# A helical minibinder for a LytR/AlgR response regulator

The binder covers a surface of strands and adjoining loops on a LytR/AlgR family response regulator from Myxococcota. Aromatic and aliphatic side chains lie among charged and polar ones here, facing the two helices of the 66-residue binder.

Target sequence: MDASSRTLTHRGISRAEPPPPSRPLERLVIREVGRVLFVPVSEVDWLEAQDDYVQVHAGRSTYLLRQSLRELEARLDPHHFMRIHRSTIINVQRLREMRPLFHGEYQVFLCDGTSLKLSRGYRDRARSLMEWA

Starting binder: MSIYDRIIRILVRIKRALRSRILNLAAIGGRGARREERRLKRIRKGVSKLLIKVILLRMAARARNQ

Co-folded model of the target and the binder:
């Protein structure tokens, strides 16, 4: 693993990845009135920030969490989950295809056909997703 | 399947189609494509807000049946 990523002096070019947590989340806890749902992170396809909520996309199911993507990114295993946009974290095992757009942006396709954007601020993560060679 | 689950499924499909079209327009570029891209982003924002509201309504309906 390349641990010597050059620090760029230009703000906004790429967002730093948080360090891996010592005990990554294994499941999301969805608290509802009258019940608590436990959703294994392995069933999650992607996470979407919207207003004050994070929408959890898991197969045909959609749940709401009242947390930030920053908090979730810090607690999820970065080998399995990667933030690709200010509003988006994906499960990397669901990644099917990437197509370049403009200047460090990519269109990202998940196995279920969902199309998402990897924005310029996250382009170093595009390199991480493609780093096999 | 509740009525809320059916509505949520429809809204998710609409949102997916909007995301795909928006990204295709971004790849094409140009003044007309950028204008249409901005229009579709406004619609997607509205659909997203509605989707959250319907999910919250489903949660409230489930609580009333407890």
């Amino acid at each position: 693993m390349d641990a010597s990523s050059r620090t760029l002096t230009h703000r906004g070019i790429s967002r730093a990845e948080p360090p891996p947590p010592s005990r990554p989340l294994e499941r999301l806890v969805i608290r509802e009135v009258g019940r608590v749902l436990f959703v294994p992170v392995s069933e999650v396809d992607w996470l979407e920030a919207q207003d004050d909520y994070v929408q959890v996309h898991a197969g045909r199911s959609t749940y709401l969490l009242r947390q930030s993507l920053r908090e979730l990114e810090a607690r999820l295993d970065p080998h399995h989950f990667m933030r690709i946009h200010r509003s988006t974290i994906i499960n990397v095992q669901r990644l099917r295809e990437m197509r370049p757009l403009f200047h460090g942006e990519y269109q990202v396709f998940l196995c279920d056909g969902t199309s998402l954007k990897l924005s310029r601020g996250y382009r170093d993560r595009a390199r991480s997703l493609m780093e096999w060679a | 399947m509740s009525i809320y689950d059916r509505i949520i499924r429809i809204l998710v499909r609409i949102k997916r189609a909007l995301r795909s079209r928006i990204l295709n327009l971004a790849a094409i570029g140009g003044r007309g494509a950028r204008r249409e891209e901005r229009r579709l982003k406004r619609i997607r924002k509205g659909v997203s807000k509605l989707l959250i509201k319907v999910i919250l309504l489903r949660m409230a309906a489930r609580a009333r049946n407890q």

All structures and binding effects are computed, not measured. Each trial mutates the parent, the best design so far, and its mutations carry forward only if predicted binding improves.

## Polar and nonpolar contacts on both helices

Trial 1. Is the Arg16Leu/Arg58Gln variant predicted to gain or lose affinity for the target?

Result: Predicted to lose affinity. On helix 1, Arg16 forms a salt bridge with target Asp112, whereas leucine lies against target Trp46 and Thr114. On helix 2, Gln58 loses arginine's hydrogen bond to the target's Thr62 backbone. The new packing, even with an added bridge from binder Arg62 to target Glu32, apparently cannot repay these losses.

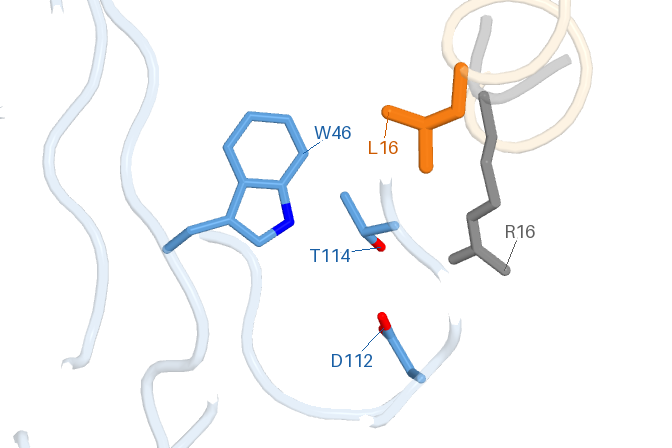
Arg16Leu, with the old side chain gray, the new one orange, and target Trp46, Asp112 and Thr114 blue. In every panel, a dashed line is a polar contact in that particular model; only those that persist from model to model count as bonds in the text.

Trial 2. Would you rate Arg16Tyr/Leu23Gln as positive, negative or null for predicted affinity?

Result: Strongly negative, most likely. In the parent, Arg16 pairs with target Asp112, and Leu23, further along helix 1, nestles against target Gln107, Ser115, Leu116 and Lys117. The variant cannot be placed reliably, so its contacts are unknown. Removing a charge while making a packing residue polar may loosen the helix's hold.

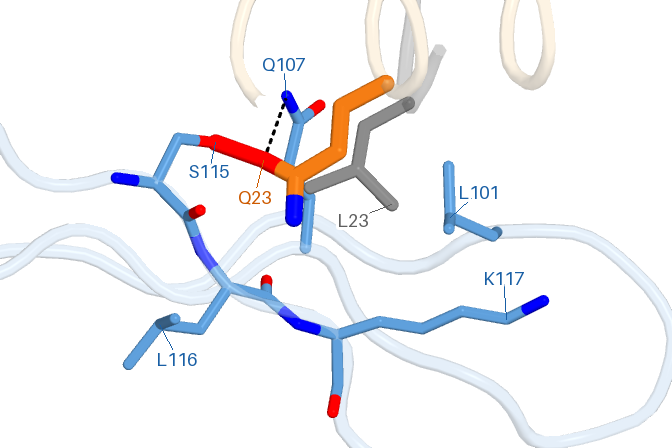
Leu23Gln with target Gln107, Ser115, Leu116 and Lys117.

Trial 3. Val12Thr/Glu37Gln: keep or toss, binding-wise?

Result: Keep; predicted binding improves, and this becomes the parent. Val12 on helix 1 only grazes target Thr62, and threonine makes no lasting contact. Position 37 on helix 2 has none before or after, so the contacts do not explain the gain.

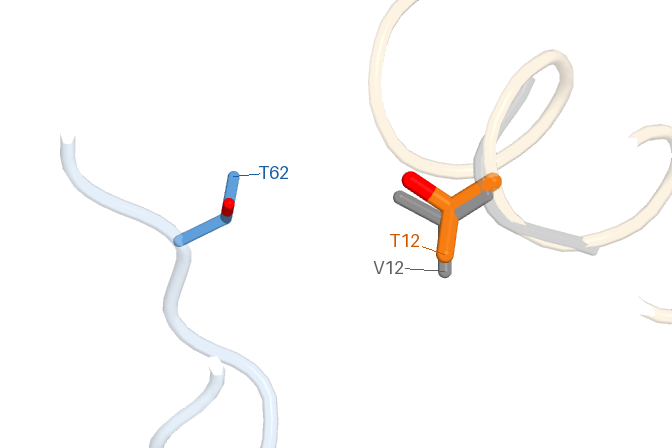
Val12Thr with target Thr62.

Trial 4. Assume Ile52Tyr/Leu56Ala is introduced. Is binding predicted to drop?

Result: Yes, it is predicted to drop sharply. Both parent residues, on helix 2, rest against target Tyr53 and Leu64, with Ile52 also reaching target Gln50. The variant yields no trustworthy bound structure. Tyrosine may crowd this nonpolar patch and alanine may underfill it, but their effects cannot be separated.

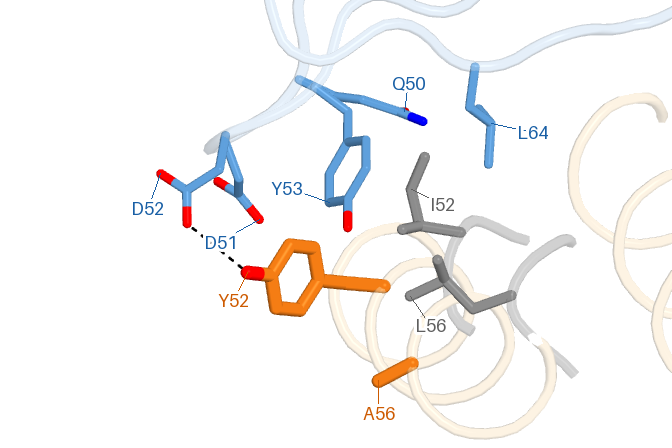
Ile52Tyr/Leu56Ala with target Gln50, Tyr53 and Leu64.

## Around the target's arginines and Glu48

Trial 5. Would you keep the Arg9Met variant or drop it?

Result: Either way; predicted binding hardly shifts, so the parent stays. Arg9 on helix 1 sits near target Arg60, another positive charge. Methionine removes that pairing without forming a stable contact, suggesting that any repulsion costs little.

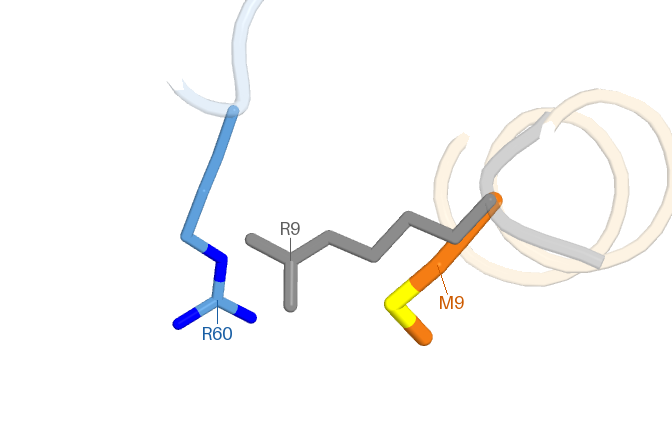
Arg9Met with target Arg60.

Trial 6. Is Ala26Val/Ser48Trp predicted to raise or lower affinity?

Result: Predicted to lower it. On helix 1, Ala26 brushes target Phe102, and valine adds faint contact with target Leu101 and Glu105. On helix 2, Ser48 meets target Gln50, while tryptophan also spreads over target Glu48, Tyr53 and Gln55. Binder Ile52 loses its contact with Gln50, so the added bulk may disturb existing packing.

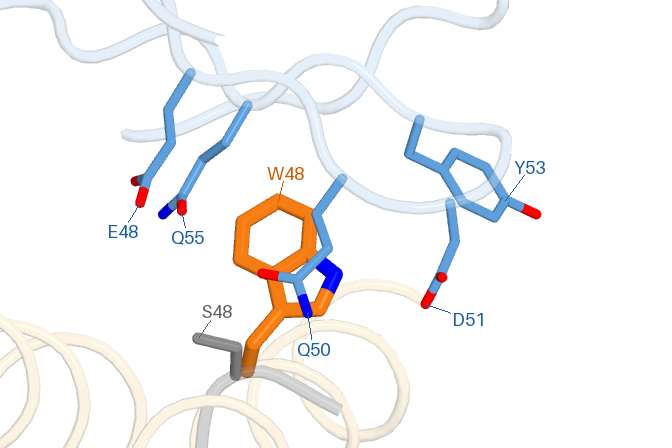
Ser48Trp with target Glu48, Gln50, Tyr53 and Gln55.

Trial 7. Is Arg62Phe positive, negative or null for predicted affinity?

Result: Positive, most likely, and it joins the parent. Arg62, near the end of helix 2, holds a positive charge close to target Arg35. Phenylalanine instead settles against that arginine, probably replacing repulsion with the favorable contact an aromatic ring can offer.

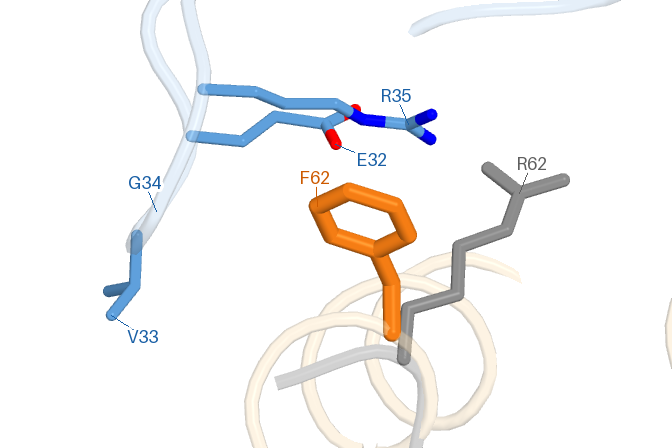
Arg62Phe with target Glu32, Val33, Gly34 and Arg35.

Trial 8. Ile8Leu/Lys15Ser: keep or toss?

Result: Toss; modelled binding worsens. Both residues at position 8 on helix 1 skim target Thr62. On the same helix, serine gives up Lys15's salt bridge to target Glu48. That loss plausibly contributes, even though binder Arg44 now pairs with the glutamate, but neither mutation is tested alone.

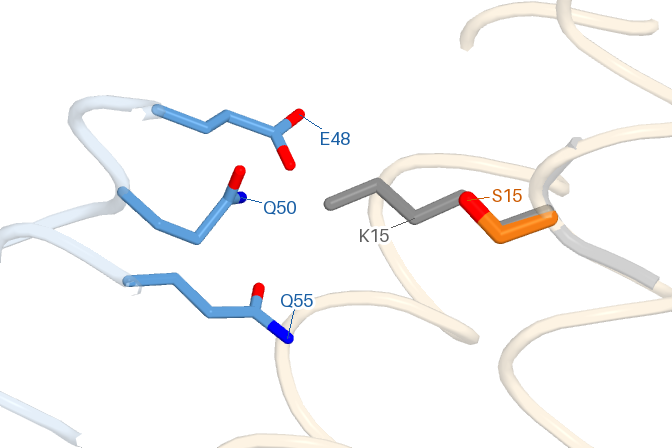
Lys15Ser with target Glu48, Gln50 and Gln55.

Trial 9. Suppose Arg9Asp is introduced. Is binding predicted to fall?

Result: No, it is predicted to stay level. Reversing the charge could turn repulsion from target Arg60 into attraction, but the short aspartate forms no persistent contact.

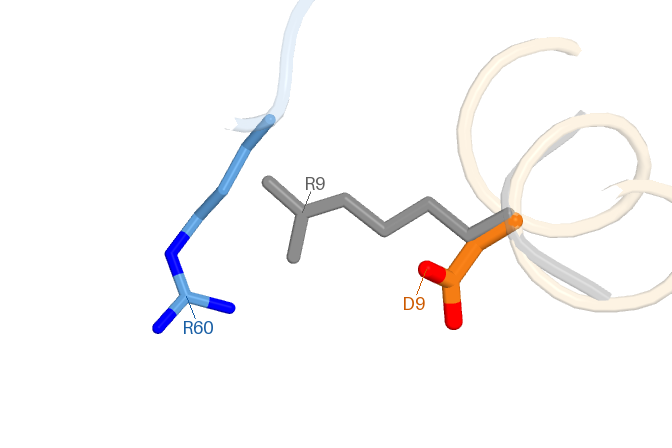
Arg9Asp with target Arg60.

Trial 10. Would you keep or drop Arg9Lys/Arg58Glu?

Result: Drop it; binding is expected to suffer. Lys9 retains the positive charge near target Arg60, while Glu58 loses the hydrogen bond to the target's Thr62 backbone. Glutamate's charged side chain cannot donate such a bond, a plausible explanation given the tolerance at position 9, though the pair leaves it unproven.

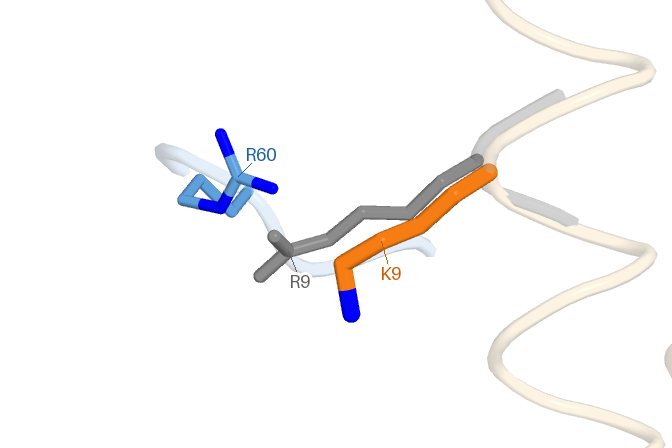
Arg9Lys with target Arg60.

## Along helix 2

Trial 11. Is the Lys49Arg variant expected to gain or lose affinity?

Result: Likely neither; predicted affinity holds. Lys49's salt bridge with Asp51, in a target loop, fades to a glancing contact. Either the bridge adds little or a nearby positive charge suffices.

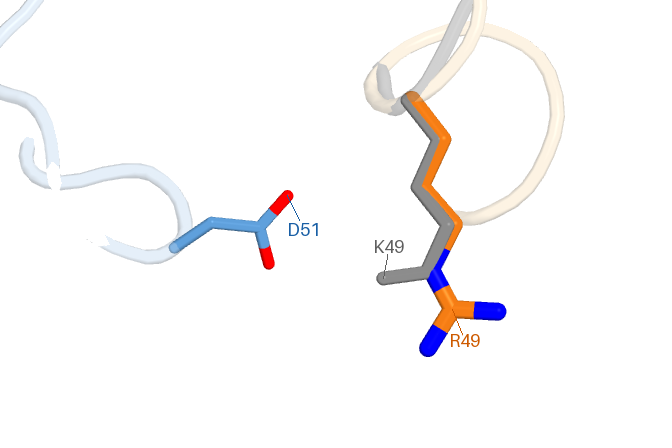
Lys49Arg with target Asp51.

Trial 12. How would you rate Leu51Ile/Met59Ala for predicted affinity: positive, negative or null?

Result: Positive, most likely, and both mutations carry forward. Position 51 lightly touches target Gln55 before and after, and Ala59 lies against target Glu32 as methionine does. A small, helix-favoring side chain might fit more easily, but these unchanged partners neither explain the gain nor show which mutation supplies it.

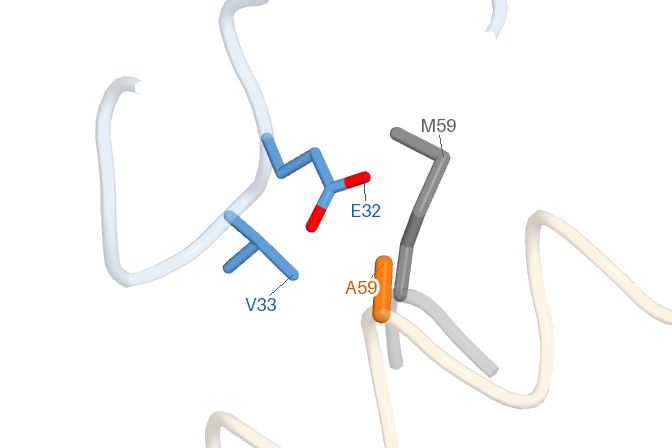
Met59Ala with target Glu32 and Val33.

Trial 13. Phe62Tyr: keep or toss, as far as binding goes?

Result: Either. Predicted binding is essentially unaffected, and Phe62 stays. Both rings lean on target Arg35, so the extra hydroxyl seems to add nothing.

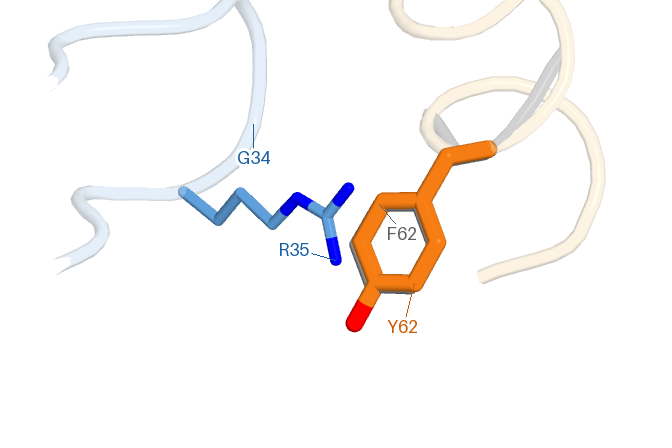
Phe62Tyr with target Gly34 and Arg35.

## The strand surface and its borders

Trial 14. With Ser20Ala in place, is binding predicted to drop?

Result: No, it is predicted to hold steady. Ser20 on helix 1 has only marginal contact with target Ser115, which alanine gives up at no apparent cost.

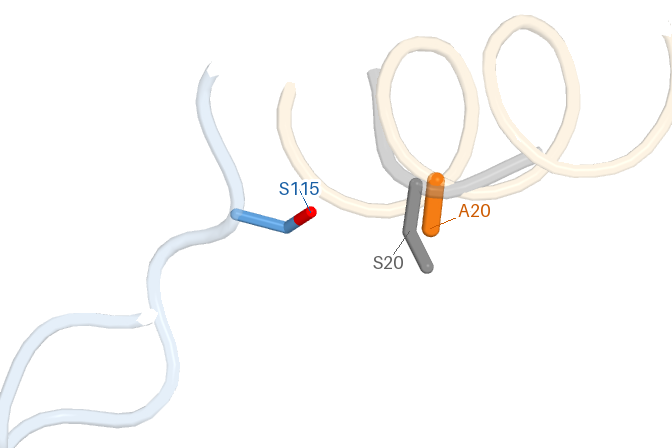
Ser20Ala with target Ser115.

Trial 15. Would you keep the Arg19Lys/Leu56Trp variant or drop it?

Result: Drop it; predicted binding suffers greatly. Arg19 on helix 1 lies against target Trp46 and Leu116 and bridges to target Glu48. Lysine keeps the charge but merely grazes target Ser115 and Lys117. Trp56 retains leucine's contact with target Leu64 and adds target Tyr53, which binder Ile52 loses.

New polar links from binder Lys15, Arg44 and Arg58 to target Gln55, Glu48 and Glu32, respectively, do not compensate. Both the loss of arginine's flat, far-reaching tip and crowding by tryptophan may contribute.

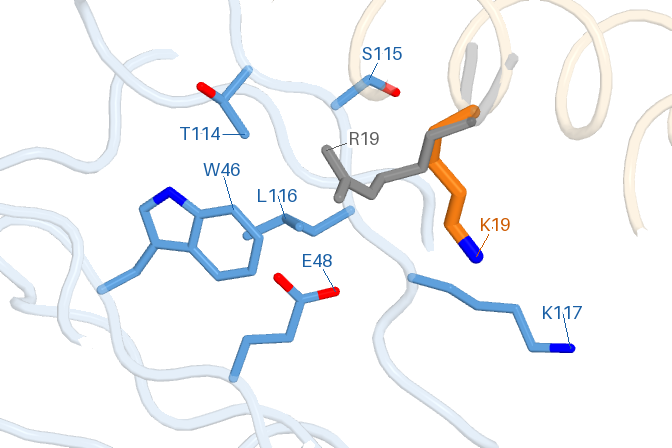
Arg19Lys with target Trp46, Glu48, Ser115, Leu116 and Lys117.

Trial 16. Is Ala60Met expected to increase or decrease affinity?

Result: Likely neither. Ala60 on helix 2 just reaches Val33 in a target loop, and the longer methionine finds no consistent partner, suggesting a peripheral position.

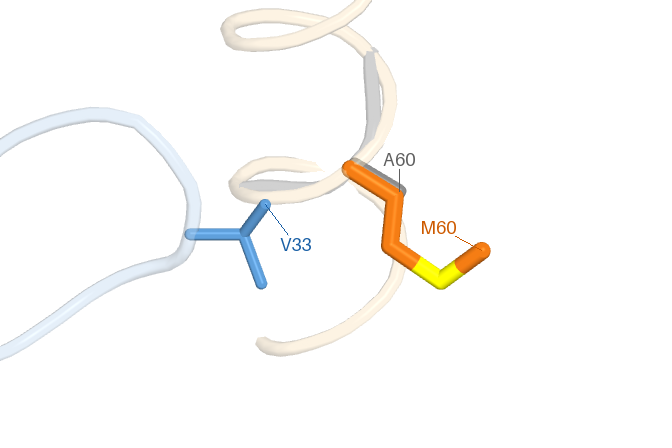
Ala60Met with target Val33.

Trial 17. Does Arg9Gln rate as positive, negative or null for modelled affinity?

Result: Null, most likely. In this parent, Arg9 rests against target Arg60 despite their like charges, while neutral glutamine hardly reaches it. Packing and repulsion may both be minor, or may cancel.

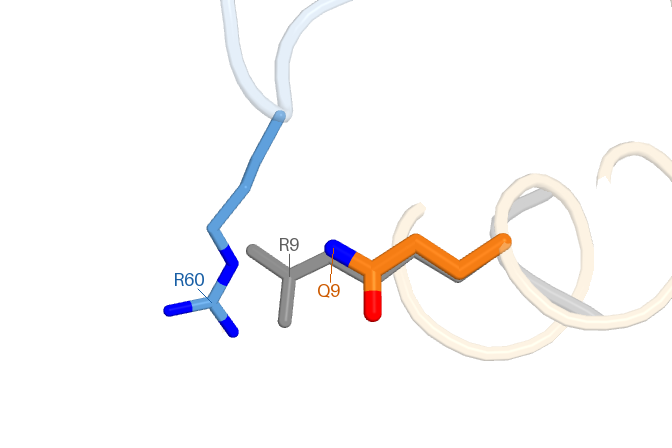
Arg9Gln with target Arg60.

Trial 18. Leu18Ile/Ala60Gln: keep or toss?

Result: Either. Computed binding is about the same, so the parent stays. Neither residue at position 18 on helix 1 engages the target steadily, and Gln60, like alanine, only brushes target Val33.

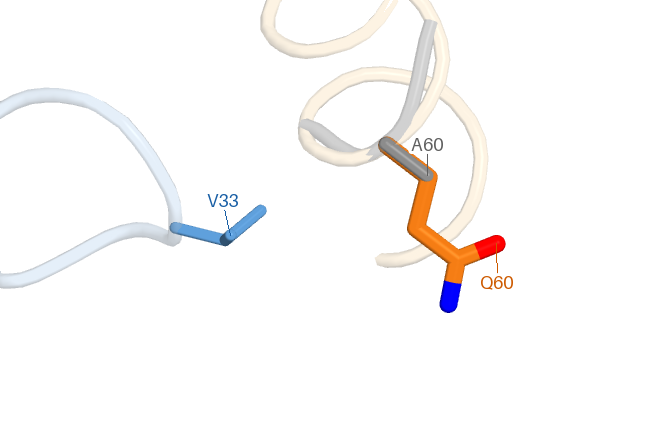
Ala60Gln with target Val33.

Trial 19. Assume Ser48Asp/Ala63Ile is introduced. Is binding predicted to drop?

Result: Yes, a large drop is predicted. Binder Ser48 hydrogen-bonds to target Gln50 in this parent. Aspartate stays against Gln50 but bonds to target Gln55, as binder Lys15 now does, and brings negative charge near target Glu48. At the end of helix 2, Ile63 keeps alanine's contact with target Val33. Repulsion, added bulk or both could be responsible.

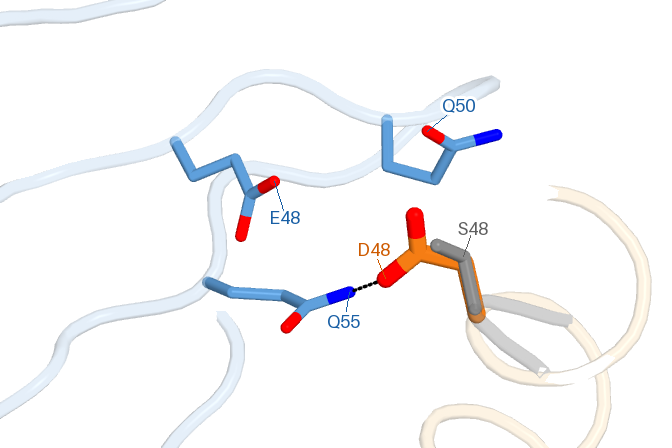
Ser48Asp with target Glu48, Gln50 and Gln55.

## The whole interface

The best design comes from trial 12. It carries Val12Thr/Glu37Gln/Leu51Ile/Met59Ala/Arg62Phe and is predicted to bind far better than the start.

Final binder: MSIYDRIIRILTRIKRALRSRILNLAAIGGRGARREQRRLKRIRKGVSKLIIKVILLRAAAFARNQ

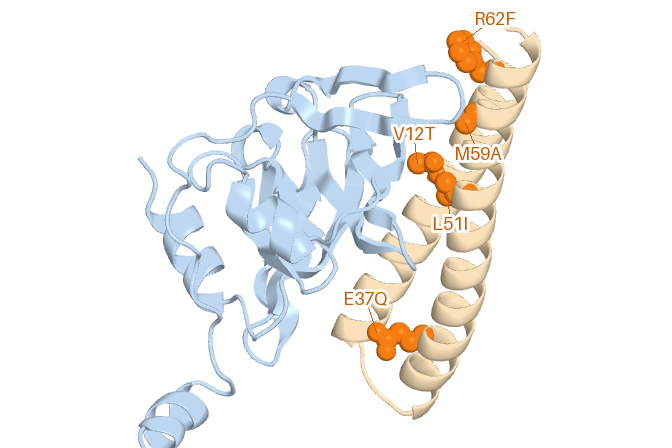
The final complex, with the target pale blue, the binder pale orange and side chains that differ from the start as orange spheres.

On helix 1, the predictions favor positive side chains facing the target's acids: Lys15 and Arg19 at target Glu48, and Arg16 at target Asp112. Arg19 also covers target Trp46, while Leu23 supplies nonpolar contact around target Leu116.

On helix 2, they favor medium-sized aliphatic residues at 52 and 56 over target Tyr53 and Leu64, alongside the binder's untested Ile55. They also favor small, neutral Ser48, Arg58 for its bond to the target backbone, and alanines at 59 and 63. These preferences on both helices rest on paired mutations and remain inferences. The clearest individual preference is for phenylalanine or tyrosine at 62, against target Arg35.

Binder positions 9, 18, 20, 49 and 60 tolerate the substitutions tried. The predictions argue against a positive charge at 62 and, less directly, against bulk or negative charge at binder position 48, resizing the aliphatic pair, or giving up helix 1's salt bridges.